# A nanobody against a Methanoculleus cupredoxin-like domain

The starting design is a nanobody that sits against strands and loops of an EfeO-type cupredoxin-like domain from Methanoculleus, using all three CDR loops and part of its framework. All structures here are computed, and every change in binding is a prediction rather than a measurement.

Target sequence: MTPEAARAAERATVAIAAENFGFSTEAITVPAGAEVTIEFDNRDDGVPHNVAVYTDSSAAEAIFVGEIVTGPTRTTYIFTAPETPGNYFFRCDVHPSMHGAFIVA

Starting nanobody: EVQLQESGGGLVQAGGSLRLSCAASGSIANAYFTGWYRQAPGKQREVVAVILGDGGTSYVDSVKGRFTISRDNAKNTVYLQMNSLKPEDTAVYYCNVFFRPPPARNEWGKGTLVTVSS

Predicted complex (target, then binder):
Amino acid sequence: MTPEAARAAERATVAIAAENFGFSTEAITVPAGAEVTIEFDNRDDGVPHNVAVYTDSSAAEAIFVGEIVTGPTRTTYIFTAPETPGNYFFRCDVHPSMHGAFIVA
Amino acid sequence: EVQLQESGGGLVQAGGSLRLSCAASGSIANAYFTGWYRQAPGKQREVVAVILGDGGTSYVDSVKGRFTISRDNAKNTVYLQMNSLKPEDTAVYYCNVFFRPPPARNEWGKGTLVTVSS
Repeated sequence: MTPEAARAAERATVAIAAENFGFSTEAITVPAGAEVTIEFDNRDDGVPHNVAVYTDSSAAEAIFVGEIVTGPTRTTYIFTAPETPGNYFFRCDVHPSMHGAFIVA
Repeated sequence: EVQLQESGGGLVQAGGSLRLSCAASGSIANAYFTGWYRQAPGKQREVVAVILGDGGTSYVDSVKGRFTISRDNAKNTVYLQMNSLKPEDTAVYYCNVFFRPPPARNEWGKGTLVTVSS
């Protein structure tokens, strides 16, 4: 267990911003089964965004759907990551072209 | 499950107006958001306007002051009033309704074509 993994073994904190209809990252990596805290910073004035996590890019099965906030707003999302390692999917539900990989390791 | 049917598209001259309607087969009063999206040829589908469950609205900058989204929950219908239309507004317009889990449901209409001639 690395120092970062030890810090995140039961908990993981991830910072993500939305700006100009884009996320600040294309990938989020967390340990399996971790309590994930996403510090979400919506910088787009007057624009609603969220972060939602799905099993895959079809967005048919939700793991977590974060509350939509209209920018500029900072908010915190807390949820439990899947126990099964794998590549999952995150997106903004309002802007489905804003998305990335939610990696459970 | 809610089915969505758009209407009101067509050919209009620049400067003209159109009103799009999206009739839902069931209640949209508890939708997390509803909205209008558009896709021009060769481009990705983009948001035009959304209305949140609390009534808050948001518009893409290129349509602010010209387009108005509204909702009539009694009729399960969402509208897009489009004024001062420009050729760059030419696209297929899609209605969308999103419901929170469980389960998350992302319902799309089939689209209605809007063509704005110069």

Residues are numbered sequentially along each chain, not by an antibody scheme. The binder's CDR1 rests on the target's Ile68, Asp93 and Val94, its CDR2 reaches Gly46, Pro48 and Val94, and its CDR3 lies against Val65 and Asp93. From the framework, Tyr37 hydrogen-bonds to the backbone of the target's Val94, while the binder's Val47 leans on the target's His95. Mutations always refer to the binder, and each design is built on the current lead, the best so far.

## The phenylalanines facing the target's Asp93

The binder's Phe33, in CDR1, packs against the target's Ile68, Asp93 and Val94. Is it true that F33W would impair recognition? It is: predicted recognition suffers badly. No reliable bound pose emerges, perhaps because tryptophan's double ring is too bulky for the space.

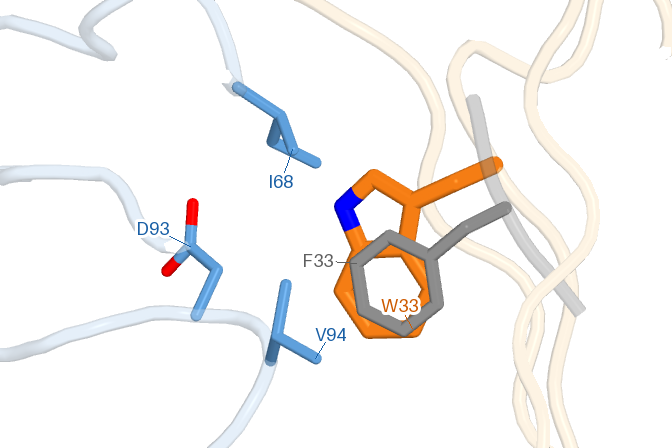
F33W beside the target's Ile68, Asp93 and Val94, with the old side chain in gray, the new one in orange and target residues in blue. In every panel, a dashed line is a polar contact in that particular model; a bond that most other predictions lack is treated as absent in the text.

F33Y keeps the ring that touches those residues and adds a hydroxyl. Can you tell whether it affects binding? It seems to: predicted binding weakens sharply. The pose is again uncertain, suggesting that this partly hydrophobic patch has no room, or no partner, for the hydroxyl.

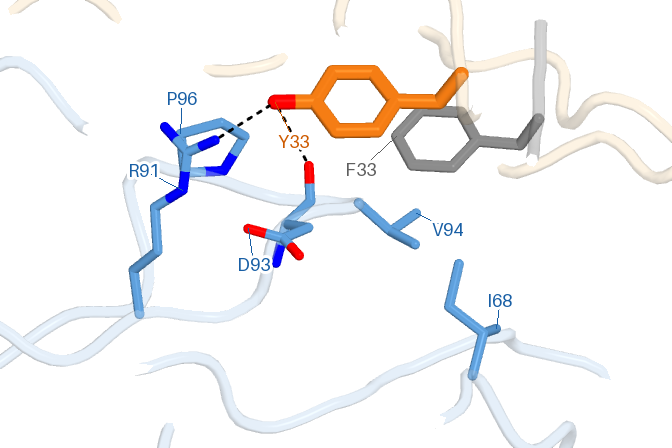
F33Y with the target's Ile68, Arg91, Asp93, Val94 and Pro96.

In CDR3, Phe98 lies against the target's Val65 and Asp93. Does F98Y outperform the current lead, still the starting design? No, it is predicted to underperform. The tyrosine keeps Asp93 and hydrogen-bonds to the target's Tyr54, and the binder's Arg100 gains a bond to the Val65 backbone. But the ring no longer packs on Val65, a loss the new bonds apparently cannot repay.

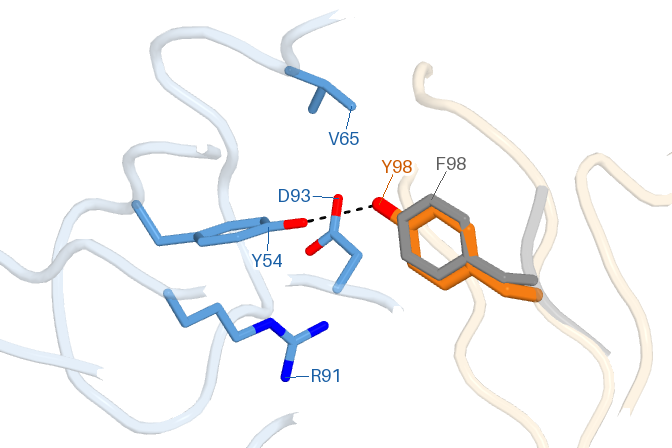
F98Y among the target's Tyr54, Val65, Arg91 and Asp93.

## Around the target's Gly46 and Val65

Ser58, in CDR2, hydrogen-bonds to the backbone of the target's Gly46 and touches Pro48, while Pro101, in CDR3, rests on Val65. Does S58N/P101L leave affinity unchanged? No, predicted affinity increases, and this becomes the current lead.

Asn58 keeps the serine's contacts. Leu101 makes no lasting contact, but the binder's Arg100 now packs on Val65 and bonds to its backbone. Removing the rigid proline may let the loop settle differently, though neither mutation can be credited alone.

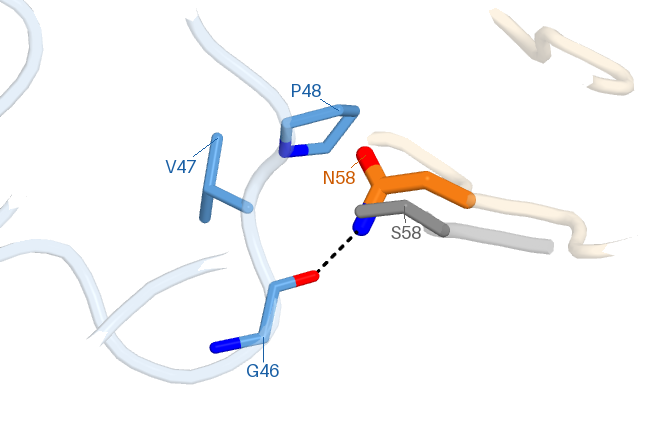
S58N next to the target's Gly46, Val47 and Pro48.

## Along the target's Val65 to Ile68

Tyr32, in CDR1, packs on the target's Ile68 and hydrogen-bonds to its backbone, next to Phe33 on Ile68, Asp93 and Val94. Would Y32L/F33Y boost affinity, true or false? False; predicted affinity falls steeply. There is no dependable pose, and since F33Y was damaging alone, we learn little about the leucine.

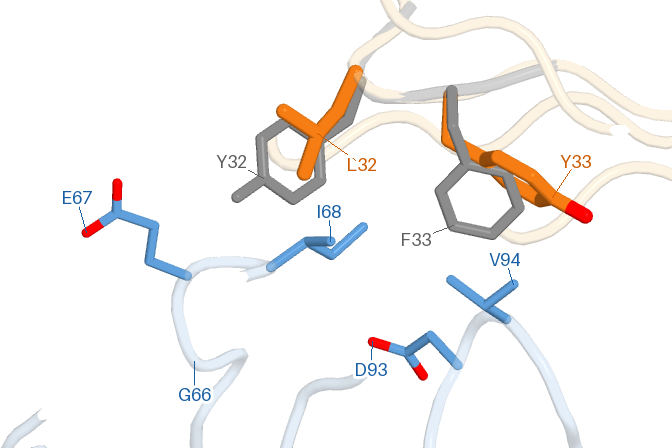
Y32L/F33Y laid onto the earlier design's pose, with the target's Gly66, Glu67, Ile68, Asp93 and Val94.

R100K keeps the positive charge of Arg100, the CDR3 residue that packs on the target's Val65 and bonds to its backbone. Would you anticipate weaker binding than the current lead's? Yes, much weaker binding is predicted. Lysine still touches Val65 but loses the hydrogen bond, so the reach and shape of arginine's guanidinium group probably matter beyond its charge.

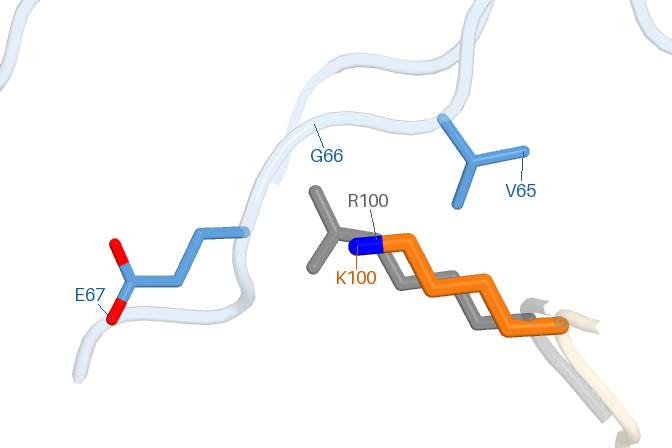
R100K alongside the target's Val65, Gly66 and Glu67.

Y32F/R100Y changes both the tyrosine bonded to the target's Ile68 backbone and the arginine bonded to its Val65 backbone. Is it true that recognition would suffer? Yes, it is predicted to suffer severely. No trustworthy pose is found. Losing the original bonding groups is a plausible cause, but we cannot divide the blame between them.

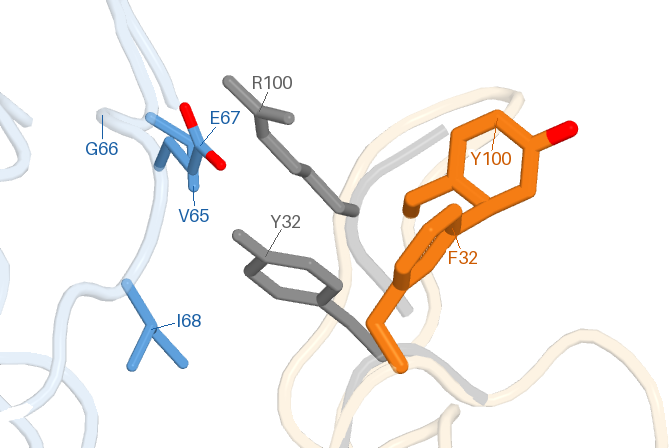
Y32F/R100Y laid onto the earlier design's pose, near the target's Val65, Gly66, Glu67 and Ile68.

## The aromatic pair in CDR1

F33L puts a smaller hydrophobic side chain where Phe33 meets the target's Ile68, Asp93 and Val94. Does this affect binding? It appears to: modelled binding is far weaker. The complex has no convincing pose. With tryptophan and tyrosine also faring badly, the site seems to need phenylalanine's particular size and flat, nonpolar shape.

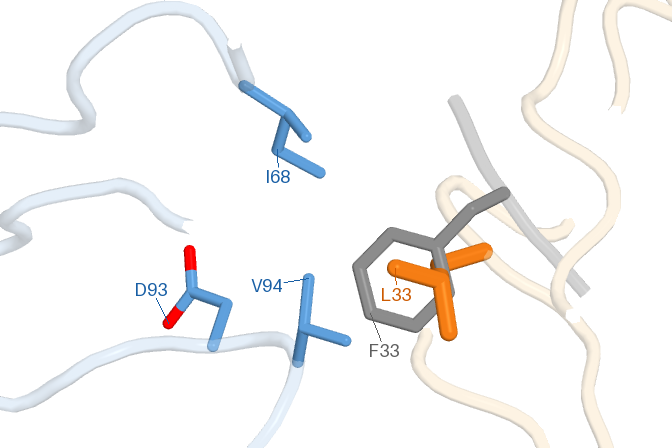
F33L facing the target's Ile68, Asp93 and Val94.

Y32W enlarges the ring that lies on the target's Ile68 and bonds to its backbone. Does it outperform the current lead? No, it is predicted to fall far behind. The pose cannot be trusted; tryptophan can donate a hydrogen bond, but probably not from where tyrosine holds its hydroxyl.

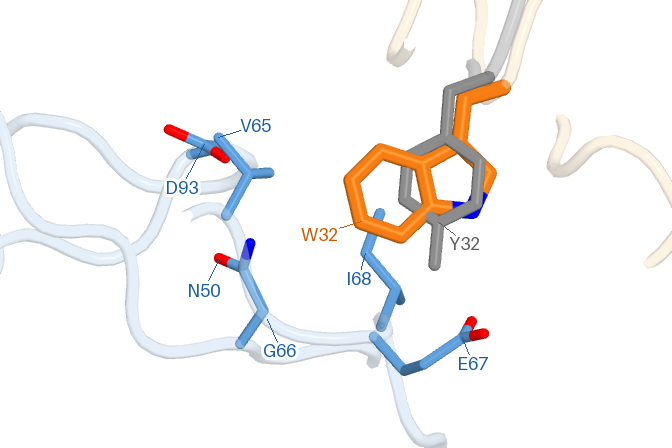
Y32W with the target's Asn50, Val65, Gly66, Glu67, Ile68 and Asp93.

## Contacts with the target's Ile68 and Gly46

Y32W/N58R alters Tyr32, on the target's Ile68, together with Asn58, which bonds to Gly46 and touches Pro48. Does affinity remain intact? No, computed affinity drops heavily. No reliable pose appears. Y32W does this by itself, so we can say only that the arginine does not rescue it.

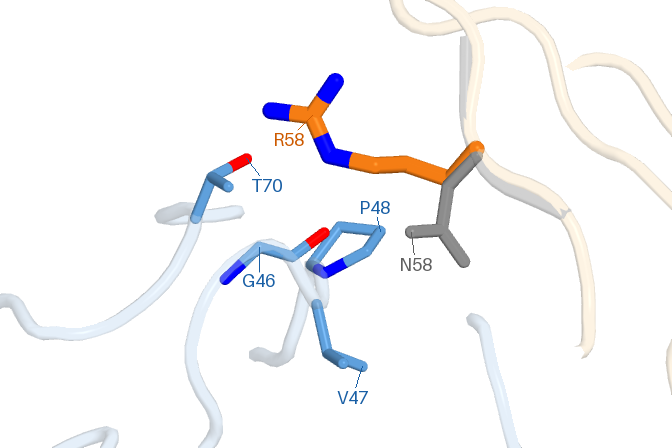
N58R, from the variant laid onto the earlier design's pose, near the target's Gly46, Val47, Pro48 and Thr70.

Y32V replaces the tyrosine that packs on and bonds to the target's Ile68 with a short, branched residue. True or false, does affinity rise? False; predicted affinity goes far down. Valine still touches Ile68 but cannot make the side-chain hydrogen bond. The binder's Leu52 also loses its contact with Ile68, and Arg100 its bond to Val65, suggesting that the tyrosine helps seat the other loops.

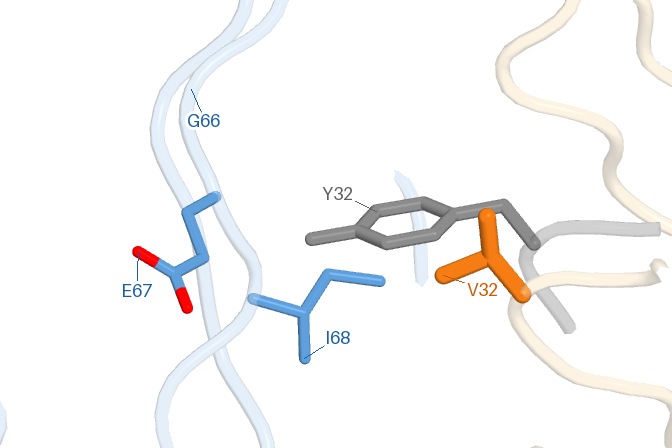
Y32V beside the target's Gly66, Glu67 and Ile68.

N58G removes the CDR2 side chain at the target's Gly46 and Pro48. Should we expect weaker binding? Yes, far weaker binding is expected. The pose becomes uncertain. Serine and asparagine both offer a small polar group here, whereas glycine offers none and may also loosen the backbone.

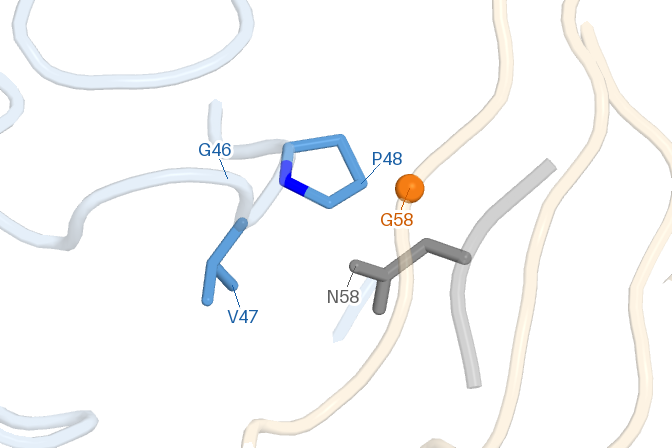
N58G by the target's Gly46, Val47 and Pro48.

## Small side chains near the target's valines

Ala104, in CDR3, only grazes the target's Ala60, Ala62 and Val65. Is it true that A104V would impair recognition? Not true; predicted recognition improves, and this design becomes the current lead. Valine packs against Ala62 and Val65, and the binder's Arg100 gains contact with the target's Glu67. The extra methyl groups probably fill a shallow hydrophobic gap.

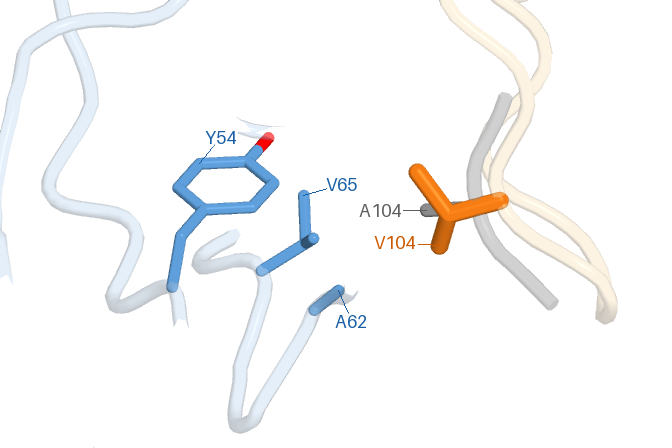
A104V with the target's Tyr54, Ala62 and Val65.

The binder's Val50, in CDR2, packs on the target's Val94. Can you tell whether V50T, nearly identical in shape, affects binding? It seems to: predicted binding weakens greatly. No dependable pose remains. Threonine trades a methyl for a hydroxyl, which is likely costly to bury against a nonpolar partner.

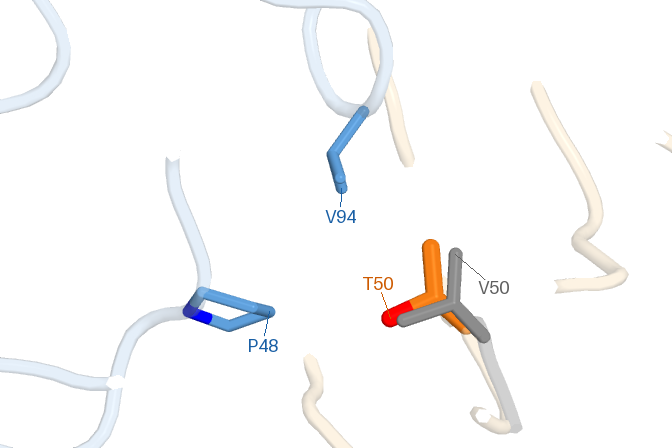
V50T near the target's Pro48 and Val94.

V104Y puts an aromatic ring where Val104 meets the target's Ala62 and Val65. Does it outperform the current lead? No, it is predicted to do much worse. Tyrosine touches the same residues, so the contacts do not explain the loss. A gap that suits valine better than alanine may simply be too small for a ring.

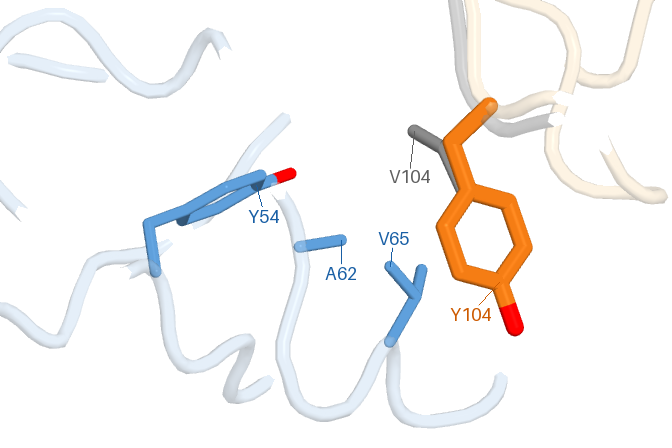
V104Y against the target's Tyr54, Ala62 and Val65.

## Polar residues at the rim

The binder's Asp54, in CDR2, has no persistent contact with the target. Does D54N, which removes its charge, leave affinity intact? Yes, predicted affinity is about the same. Asparagine makes no lasting contact either, which probably explains the indifference, and the current lead keeps Asp54.

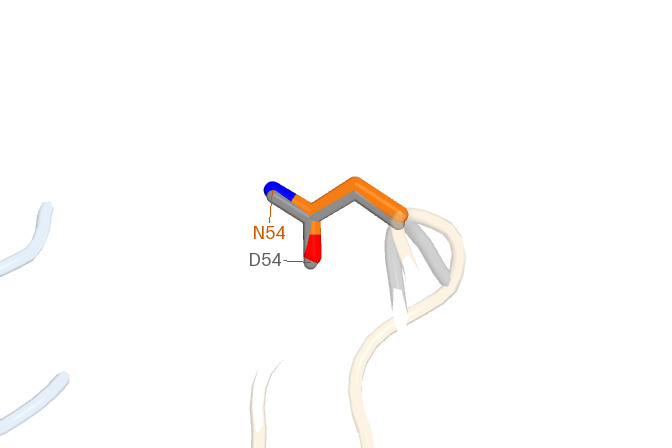
D54N, with no target residue close enough to be drawn.

Asn106, in CDR3, only brushes the target's Arg91. Would N106D boost affinity, true or false? True; predicted affinity goes up, and the mutation is kept. Aspartate forms a salt bridge with Arg91. It is about the size of asparagine, so the gain likely comes from placing a negative charge beside a positive one.

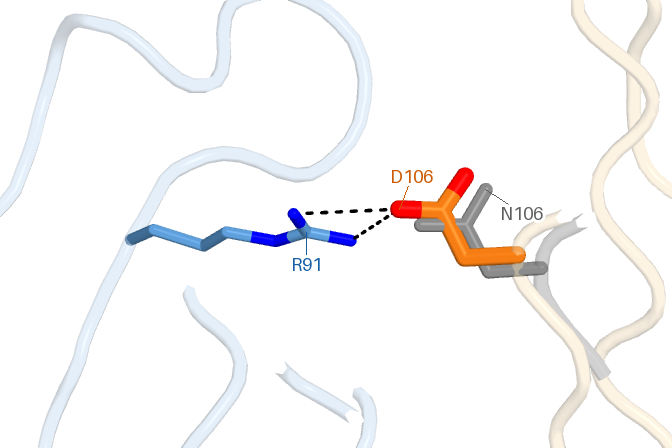
N106D and the target's Arg91.

## What this target wants

The best design overall carries S58N/P101L/A104V/N106D. It is predicted to bind far better than the starting design, and its interface is modelled with confidence.

Final nanobody: EVQLQESGGGLVQAGGSLRLSCAASGSIANAYFTGWYRQAPGKQREVVAVILGDGGTNYVDSVKGRFTISRDNAKNTVYLQMNSLKPEDTAVYYCNVFFRLPPVRDEWGKGTLVTVSS

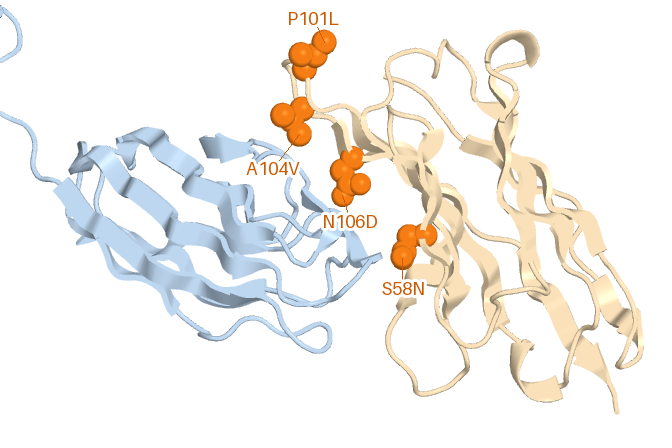
The whole final complex, with the target in pale blue, the binder in pale orange and side chains that differ from the start as orange spheres.

The predictions favor a closely fitted hydrophobic core in the binder: Phe33 on the target's Ile68, Asp93 and Val94, Val50 on Val94, and Phe98 on Val65 and Asp93. Around it they favor side chains that bond to the target's backbone: Tyr32 to Ile68, Arg100 to Val65, and a small polar residue at 58 to Gly46, with Asn58 carried alongside Leu101. The binder's Tyr37, Val47 and Leu52 also contribute contacts, but were never varied.

Where the binder at first hardly touches, the predictions favor modest, well-matched changes: valine at 104 for the target's Ala62 and Val65, and aspartate at 106 for its Arg91. They argue against added hydroxyls in the core, resizing Phe33, replacing Tyr32, lysine at 100, glycine at 58 and a bulky ring at 104.